# A nanobody against *Nosema bombycis* pyrimidine 5-nucleotidase

The target is pyrimidine 5-nucleotidase from *Nosema bombycis*: MKNVNILIILKLVLLTQVKPIQRPMYVPMIENIYPEAFIENKSYSYDKVLIFDIDHTLYKFSDQLHEAEREGHKRVIEKYKNCNPESLYLDGFPIDFDKCYSTFNITPLEYELLEKVDYAKYIQRASSKLINYLSNCKYKKCCFTNGLKWRAQPILQKLEIEEYFDCVIVTSDEGEAPIKKPEEKAYDFVEGLLDVKPGQIYFFDDMLDNIVGAWERGWNGFLVGKEEDLVDLVIRSGLN

The starting nanobody, numbered sequentially along its chain: EVQLVESGGGLVQAGGSLRLSCVASGIKSPIHVMAWYRQPPGNERDWVATIESEETAYADSVKGRFTVSRDNAKNTLYLQMNSLEPEDTATYYCWDQYNFIWGQGTLVTVSS

Backbone model:
């Protein structure tokens, strides 16, 4: 039996002792249901809150991921071919996910599991510029995505930026009509969760409809273009 | 230096029309996202309309009455305002996302 040097093990434990980071908390958008921890901290006042979409905002569009997603939807179409699914899709992508869930009688999570897409396979580490900004940024930071936790978490982990967010607001993996952008209830949820005024919110998203929803509520919304560097945009908005 | 200069404001009776212009000068790159905002007296600045490439979007309060457009050859953004109502009284501002700048504003007063 090999003797292990306890002092070496204790030094290794101390050197590798990483405080458990409970950031981010993944928070599904469920009407009027907020995590206990957030409810207890709602009296906490924020100066400004940065809110980021994930897809095509924290990373850029990828043809490879897009094709993998199309192939995933083909697997769902094949699974439910007896439900006459063709009218629910355009060019291999769902026109309306809620219609898919109700027609197939499945949850959002069940749909995502049938796609069998390994999102992280197509994601690269975030740029050093983005990582440096997020790691040094003094403002509260959240993600606000129409994706499920099943999608969002592996993407954020592969980007190596998950730890910099205070929360990740995701769509629910249950039900047939989950709350999502640009529905008014999605923005209601964010405001209720964070207990902040619209003017304190700085929201970055690549989809014009999502930004319009934010503008209508008095959020500081910024459309992230395909050619636009996210960090440059954030800094120009006064969030150094 | 990039500047945005609004013009075309004035006094108009309810039901009338005005066309606002925003001339951009000193532009270093193509204008991508531009918007009109308005600030009613004693209130915060409200979003009115946005143009991005060929897409337009409007606040619910102005849909069907206002039209945003631009002339890239003149680097000018327009806001055509029809069927004006007293609630449209405000200082109207042009905004450019890329350069993150505002114009000086042009006052529109709609009398009943």
């Amino acid at each position: 039996m090999k003797n292990v040097n306890i002092l070496i093990i204790l030094k290794l434990v101390l050197l590798t002792q990483v405080k458990p980071i409970q950031r981010p908390m993944y928070v599904p958008m469920i009407e009027n249901i907020y995590p206990e921890a957030f409810i207890e901290n709602k009296s906490y006042s924020y100066d400004k809150v940065l809110i980021f979409d994930i897809d095509h905002t924290l990373y850029k569009f990828s043809d490879q991921l897009h094709e993998a997603e199309r192939e995933g939807h083909k697997r769902v179409i094949e699974k439910y071919k007896n439900c006459n699914p063709e009218s629910l899709y355009l060019d291999g992508f769902p026109i309306d996910f809620d219609k898919c869930y109700s027609t197939f009688n499945i949850t959002p999570l069940e749909y995502e599991l049938l796609e069998k897409v390994d999102y992280a396979k197509y994601i690269q580490r975030a740029s050093s510029k983005l990582i440096n900004y997020l790691s040094n940024c003094k403002y509260k930071k959240c993600c606000f995505t129409n994706g499920l936790k099943w999608r969002a978490q592996p993407i954020l982990q592969k980007l190596e930026i998950e730890e910099y967010f205070d929360c990740v607001i995701v769509t629910s993996d249950e039900g047939e009509a989950p709350i999502k952008k640009p529905e008014e209830k999605a923005y209601d949820f964010v405001e209720g969760l964070l207990d902040v005024k619209p003017g304190q919110i700085y929201f970055f998203d690549d989809m014009l409809d999502n930004i319009v929803g934010a503008w209508e509520r008095g959020w500081n919304g910024f459309l992230v273009g395909k050619e636009e560097d996210l960090v440059d945009l954030v800094i120009r908005s006064g969030l150094n | 230096e990039v500047q945005l200069v609004e013009s075309g404001g004035g006094l108009v009776q309810a039901g009338g029309s005005l066309r606002l212009s925003c001339v951009a000068s000193g532009i270093k790159s193509p204008i991508h996202v531009m918007a009109w905002y308005r600030q009613p007296p004693g209130n915060e600045r409200d979003w009115v309309a946005t143009i991005e490439s060929e897409e337009t979007a409007y606040a619910d309060s102005v849909k069907g009455r206002f039209t945003v457009s631009r002339d890239n050859a003149k680097n000018t953004l327009y806001l055509q305002m029809n069927s004006l109502e007293p609630e449209d009284t405000a200082t109207y501002y042009c905004w450019d996302q890329y350069n993150f700048i505002w114009g000086q504003g042009t006052l529109v007063t709609v009398s009943s």

All structures and binding outcomes here are computed rather than measured.

## The binder's CDR loops

The first variant carries p.Glu55Met in CDR2, and in a word its predicted binding is worse. The swap trades a negative charge for a flexible nonpolar chain. Neither design settles into a reliable placement on the target, so contacts cannot explain the loss. The starting design remains the parent, the best so far and the basis of the next variant.

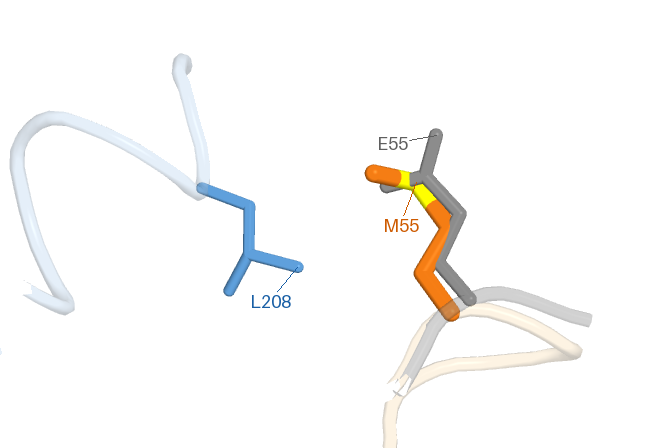
The p.Glu55Met swap near target Leu208, with the old side chain gray, the new one orange and the target blue. Dashes in these pictures mark polar contacts in a single prediction; the discussion ignores those that don't recur across predictions.

Against the parent, p.Val33Arg in CDR1 likely loses on binding. A small hydrophobic side chain becomes long and positively charged, but both placements are again too uncertain to supply a reason. Val33 stays.

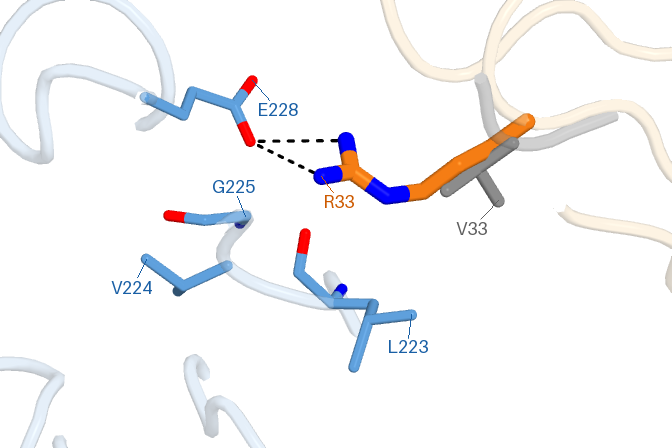
The p.Val33Arg swap with target Leu223, Val224, Gly225 and Glu228.

On this prediction, p.Tyr98Lys in CDR3 would leave binding about the same. Unlike the parent, the variant has a discernible placement, with the backbone of Lys98 hydrogen-bonded to target Arg236. That brings no clear gain, and Tyr98 is kept.

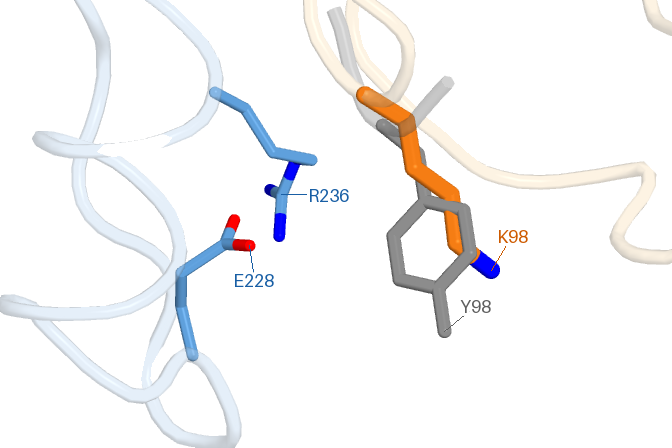
The p.Tyr98Lys swap with target Glu228 and Arg236.

If p.Glu52Tyr is applied to CDR2, binding is expected to rise. Glu52 has no contacts that can be trusted, whereas Tyr52 rests against target Leu223 in a well-defined complex. An aromatic ring plausibly suits this nonpolar neighbor better than a carboxylate, which is costly to strip of water. This variant becomes the parent.

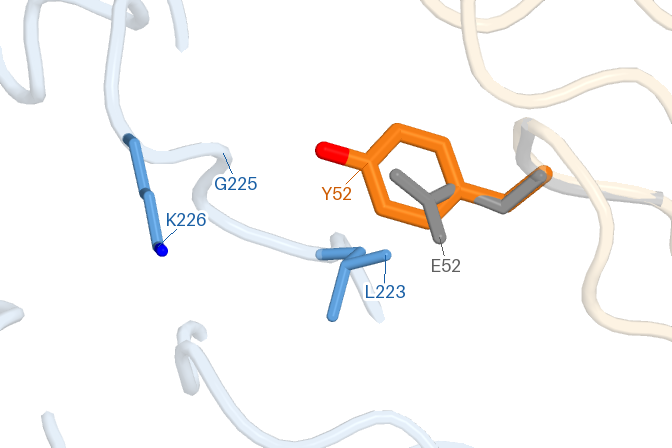
The p.Glu52Tyr swap with target Leu223, Gly225 and Lys226.

## CDR3 and the surface around target Phe222 and Arg236

The binder bearing p.Tyr98Phe is predicted to hold the target about as well as the parent. Removing the hydroxyl leaves the hydrogen bond from the binder's backbone to target Arg236 intact. Tyrosine, phenylalanine and lysine all support this bond, which suggests why side-chain identity matters little here. The parent stands.

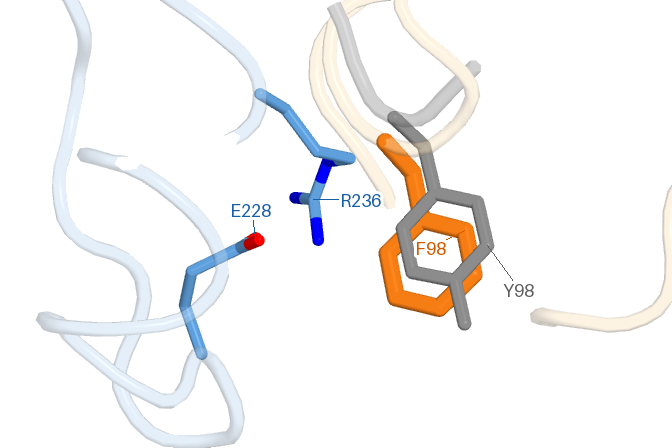
The p.Tyr98Phe swap with target Glu228 and Arg236.

Next comes p.Gln97Asn, which greatly diminishes modelled binding. In the parent, Gln97 lies against target Phe222 and Leu233 and forms a hydrogen bond with the backbone of target Leu223. Asparagine keeps the amide but is one methylene shorter, and the complex becomes ill-defined. The amide probably needs glutamine's reach to meet the target strand, and Gln97 is retained.

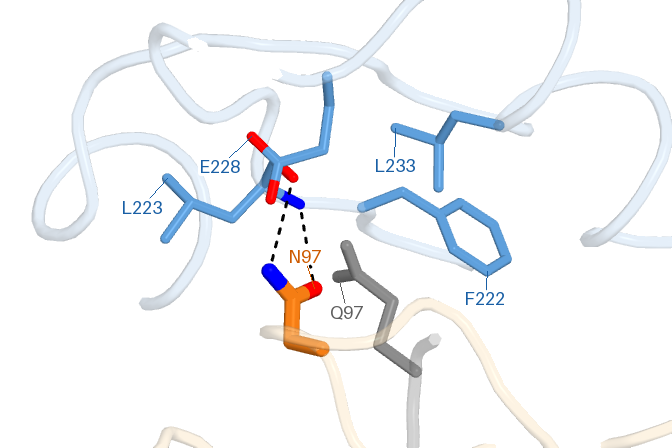
The p.Gln97Asn swap with target Phe222, Leu223, Glu228 and Leu233.

In a word, the forecast for p.Asn99Glu is neutral. Neither side chain keeps up any contact with the target, so the added charge apparently has nothing to attract or repel. The swap is not adopted.

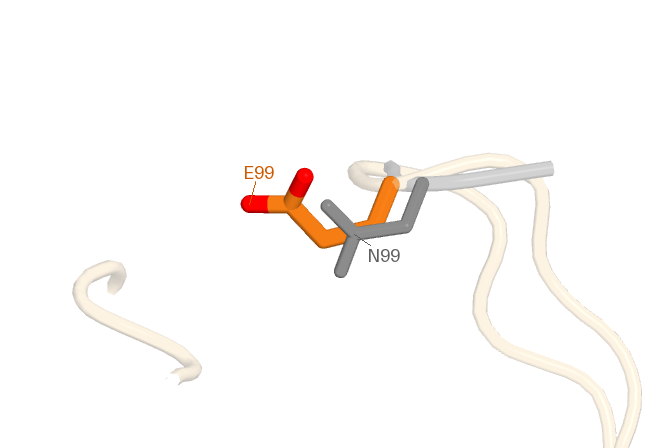
The p.Asn99Glu swap, with no target residue close enough to draw.

## The surface from target Leu208 to Leu223

Set beside the parent, p.Ala57Ser in CDR2 likely ties on binding. Ala57 only grazes target Leu208 and Val212, while Ser57 sits more fully against Val212. A small polar group presumably gains little from a nonpolar partner, and Ala57 stays.

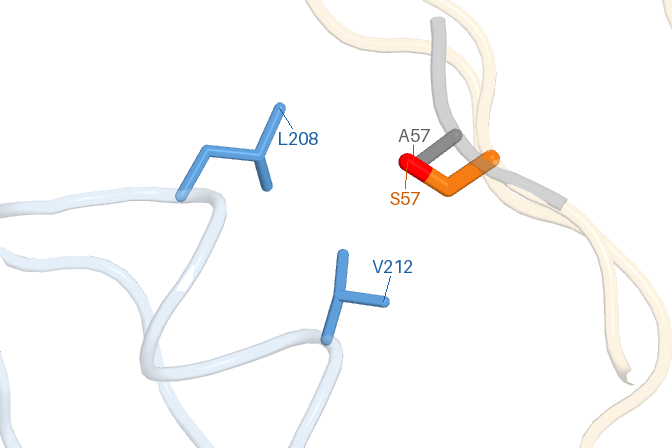
The p.Ala57Ser swap with target Leu208 and Val212.

By this calculation, p.Gln97Val would make binding weaker. Valine is hydrophobic, as are Gln97's target neighbors Phe222 and Leu233, but its short side chain cannot hydrogen-bond to the Leu223 backbone. The variant's placement is uncertain and it is set aside. Taken with the asparagine result, this suggests that the position needs both length and a polar tip.

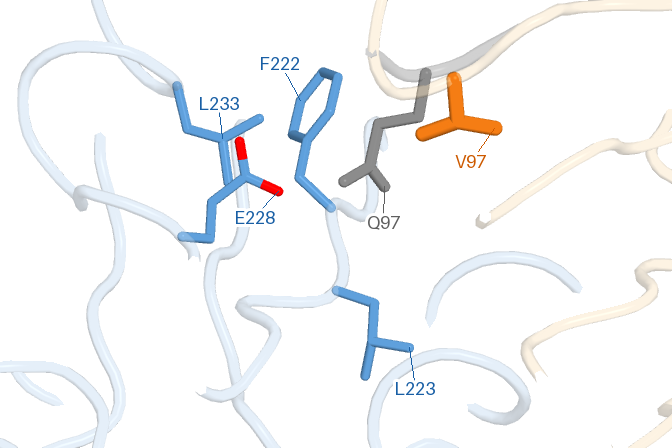
The p.Gln97Val variant laid onto the parent's pose, with target Phe222, Leu223, Glu228 and Leu233.

With p.Val33Leu in CDR1, computed binding goes up. Val33 touches only target Leu223, while leucine keeps that contact and also reaches target Trp215. The extra carbon seems to fill the space between these hydrophobic side chains, without the charge that arginine brought. This variant, carrying p.Glu52Tyr + p.Val33Leu, is the new parent.

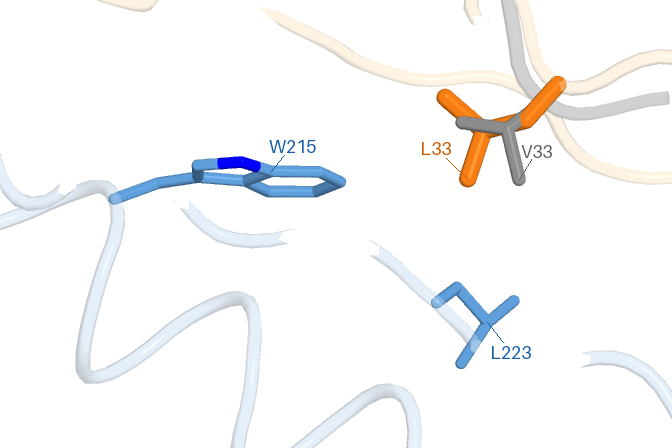
The p.Val33Leu swap with target Trp215 and Leu223.

The binder bearing p.Leu33Phe is expected to stick far less well than the parent. Leucine's fit against target Trp215 and Leu223 gives way to a complex with no dependable arrangement. Phenylalanine is also hydrophobic, so the likely difficulty is a ring too large or too rigid for the space. Leu33 remains.

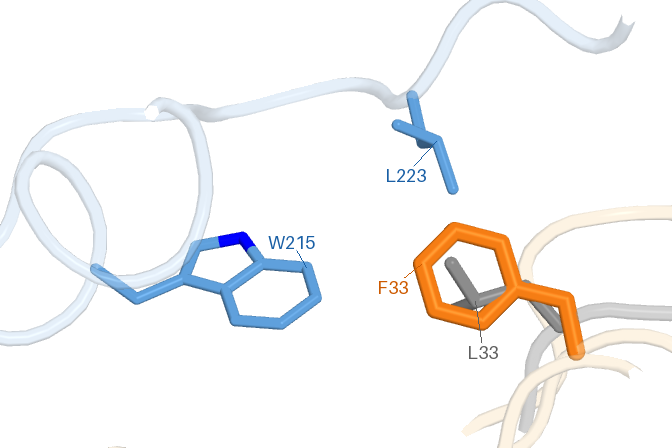
The p.Leu33Phe swap with target Trp215 and Leu223.

## The target helix at Arg236 and Ser237

The next swap is p.Phe100Asn in CDR3, and it greatly enhances predicted binding. Phe100 leans on target Phe222, Leu233, Arg236 and Ser237. Asn100 still nestles against Phe222 and Ser237, and adds hydrogen bonds to the backbone of Arg236 and Ser237. Nearby, binder Gln97 loses touch with target Leu233.

The last residues of a helix often have backbone carbonyls without partners, which an amide can satisfy and a phenyl ring cannot. Such bonds appear to outweigh the lost nonpolar contact. Asn100 joins Tyr52 and Leu33 in the parent.

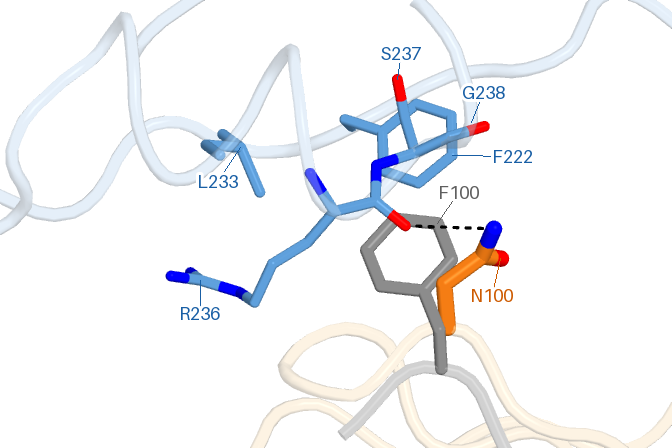
The p.Phe100Asn swap with target Phe222, Leu233, Arg236, Ser237 and Gly238.

## The loops around target Trp215 and Phe222

Summed up in a word, p.Thr56Leu in CDR2 is neutral for computed binding. Neither threonine nor leucine engages the target in a lasting way, and added hydrophobicity probably earns nothing without a surface to cover. Thr56 is kept.

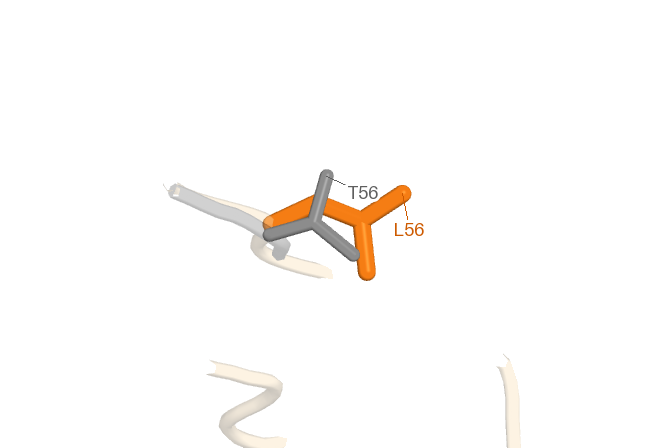
The p.Thr56Leu swap, with no target residue near enough to draw.

Against the parent, p.Leu33Glu likely loses heavily on binding. A carboxylate replaces the leucine that lies against target Trp215 and Leu223, and the binder no longer finds a definite position. Burying a charge in these nonpolar surroundings is probably costly, which would also fit the earlier arginine result. Leu33 is carried forward.

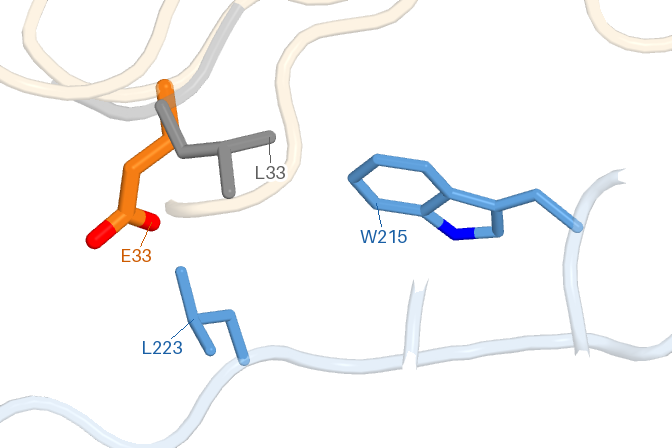
The p.Leu33Glu swap with target Trp215 and Leu223.

On this prediction, p.Trp95Gly in CDR3 would make binding much weaker. Binder Trp95 presses against the aromatic rings of target Trp215 and Phe222, and with glycine the docking becomes uncertain. Removing the whole side chain probably leaves a cavity and may also loosen the loop. The parent keeps its tryptophan.

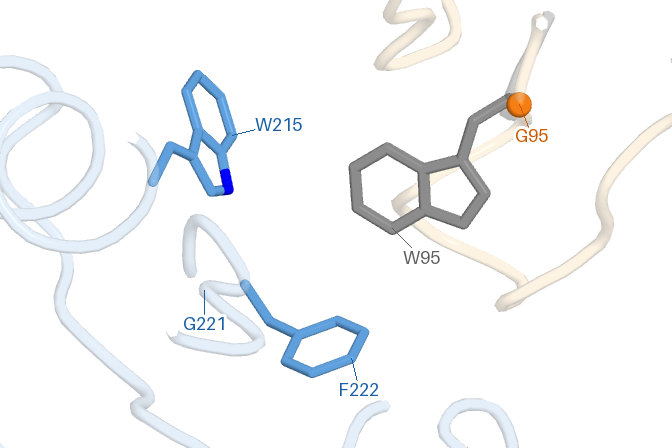
The p.Trp95Gly swap with target Trp215, Gly221 and Phe222.

If p.Gln97Val is applied again, now to the parent with Leu33 and Asn100, binding is expected to fall sharply. Here Gln97 contacts target Phe222 and bonds to the Leu223 backbone, while the valine variant again lacks a trustworthy placement. The gains elsewhere do not seem to make the glutamine dispensable, and it stays.

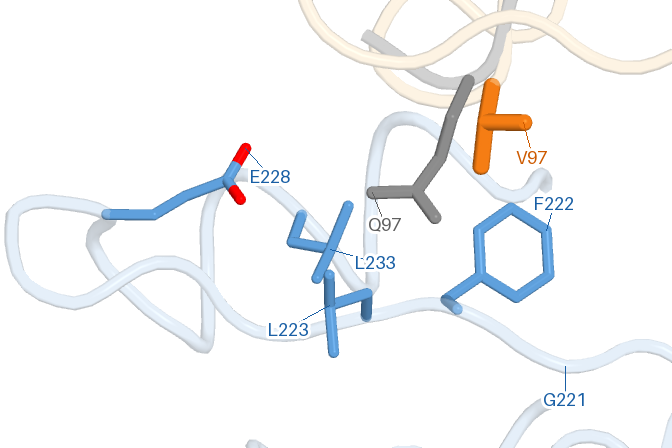
The p.Gln97Val variant laid onto the parent's pose, with target Gly221, Phe222, Leu223, Glu228 and Leu233.

The binder bearing p.His32Asn in CDR1 is modelled as gripping the target about as well as the parent. Neither residue makes a persistent contact with the target. Binder Asn100 does lose its hydrogen bond to the backbone of target Arg236, but with no clear effect on the outcome. The parent is unchanged.

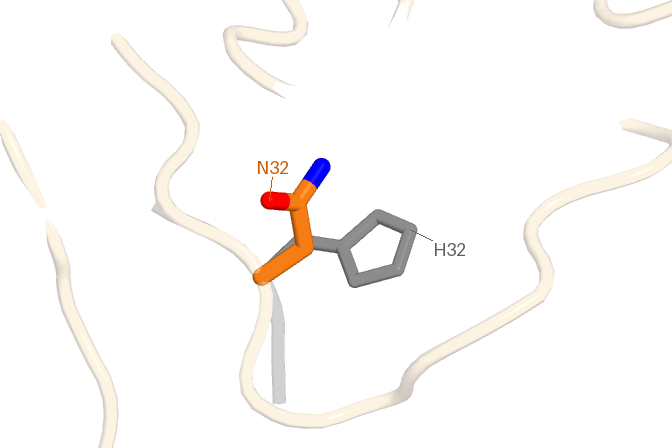
The p.His32Asn swap, with no target residue within drawing range.

## The whole interface

The best design overall carries p.Val33Leu + p.Glu52Tyr + p.Phe100Asn. It is predicted to bind far better than the starting nanobody, and its modelled interface is well defined.

Its sequence is: EVQLVESGGGLVQAGGSLRLSCVASGIKSPIHLMAWYRQPPGNERDWVATIYSEETAYADSVKGRFTVSRDNAKNTLYLQMNSLEPEDTATYYCWDQYNNIWGQGTLVTVSS

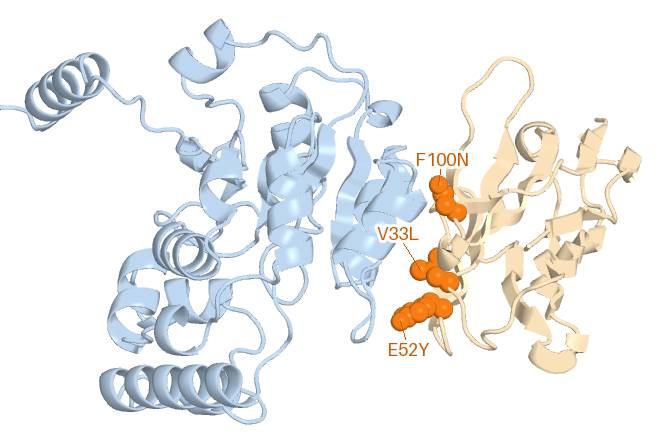
The final complex, with the target pale blue, the binder pale orange and the side chains that differ from the start as orange spheres.

The predictions favor a binder that covers the hydrophobic patch of target Trp215, Phe222 and Leu223. Position 33 is best served by a medium-sized aliphatic side chain, with leucine ahead of valine. Position 52 favors tyrosine over glutamate beside Leu223, and position 95 favors keeping its large aromatic tryptophan against Trp215 and Phe222.

They also favor amides that meet the target's backbone: glutamine at 97, long enough to reach Leu223, and asparagine at 100, at Arg236 and Ser237. Binder position 98 bonds to target Arg236 through its own backbone and tolerates varied side chains.

The framework contributes too, although no variant tests it. Binder Tyr37 hydrogen-bonds to target Trp215, Thr50 rests on the same residue, and Trp47 spans target Val212, Trp215 and Glu216. Binder Asp60 makes a backbone hydrogen bond to target Glu216, despite their like charges lying close together. In CDR2, Glu55 lies against target Leu208.

The changes to avoid, on these predictions, are a charge or a bulky ring at 33, a shorter side chain at 97 and loss of the side chain at 95. Methionine at 55 is also disfavored, though it is tested only in the starting design. The swaps tried at 32, 56, 57 and 99, which have little or no contact with the target, make no clear difference to predicted binding.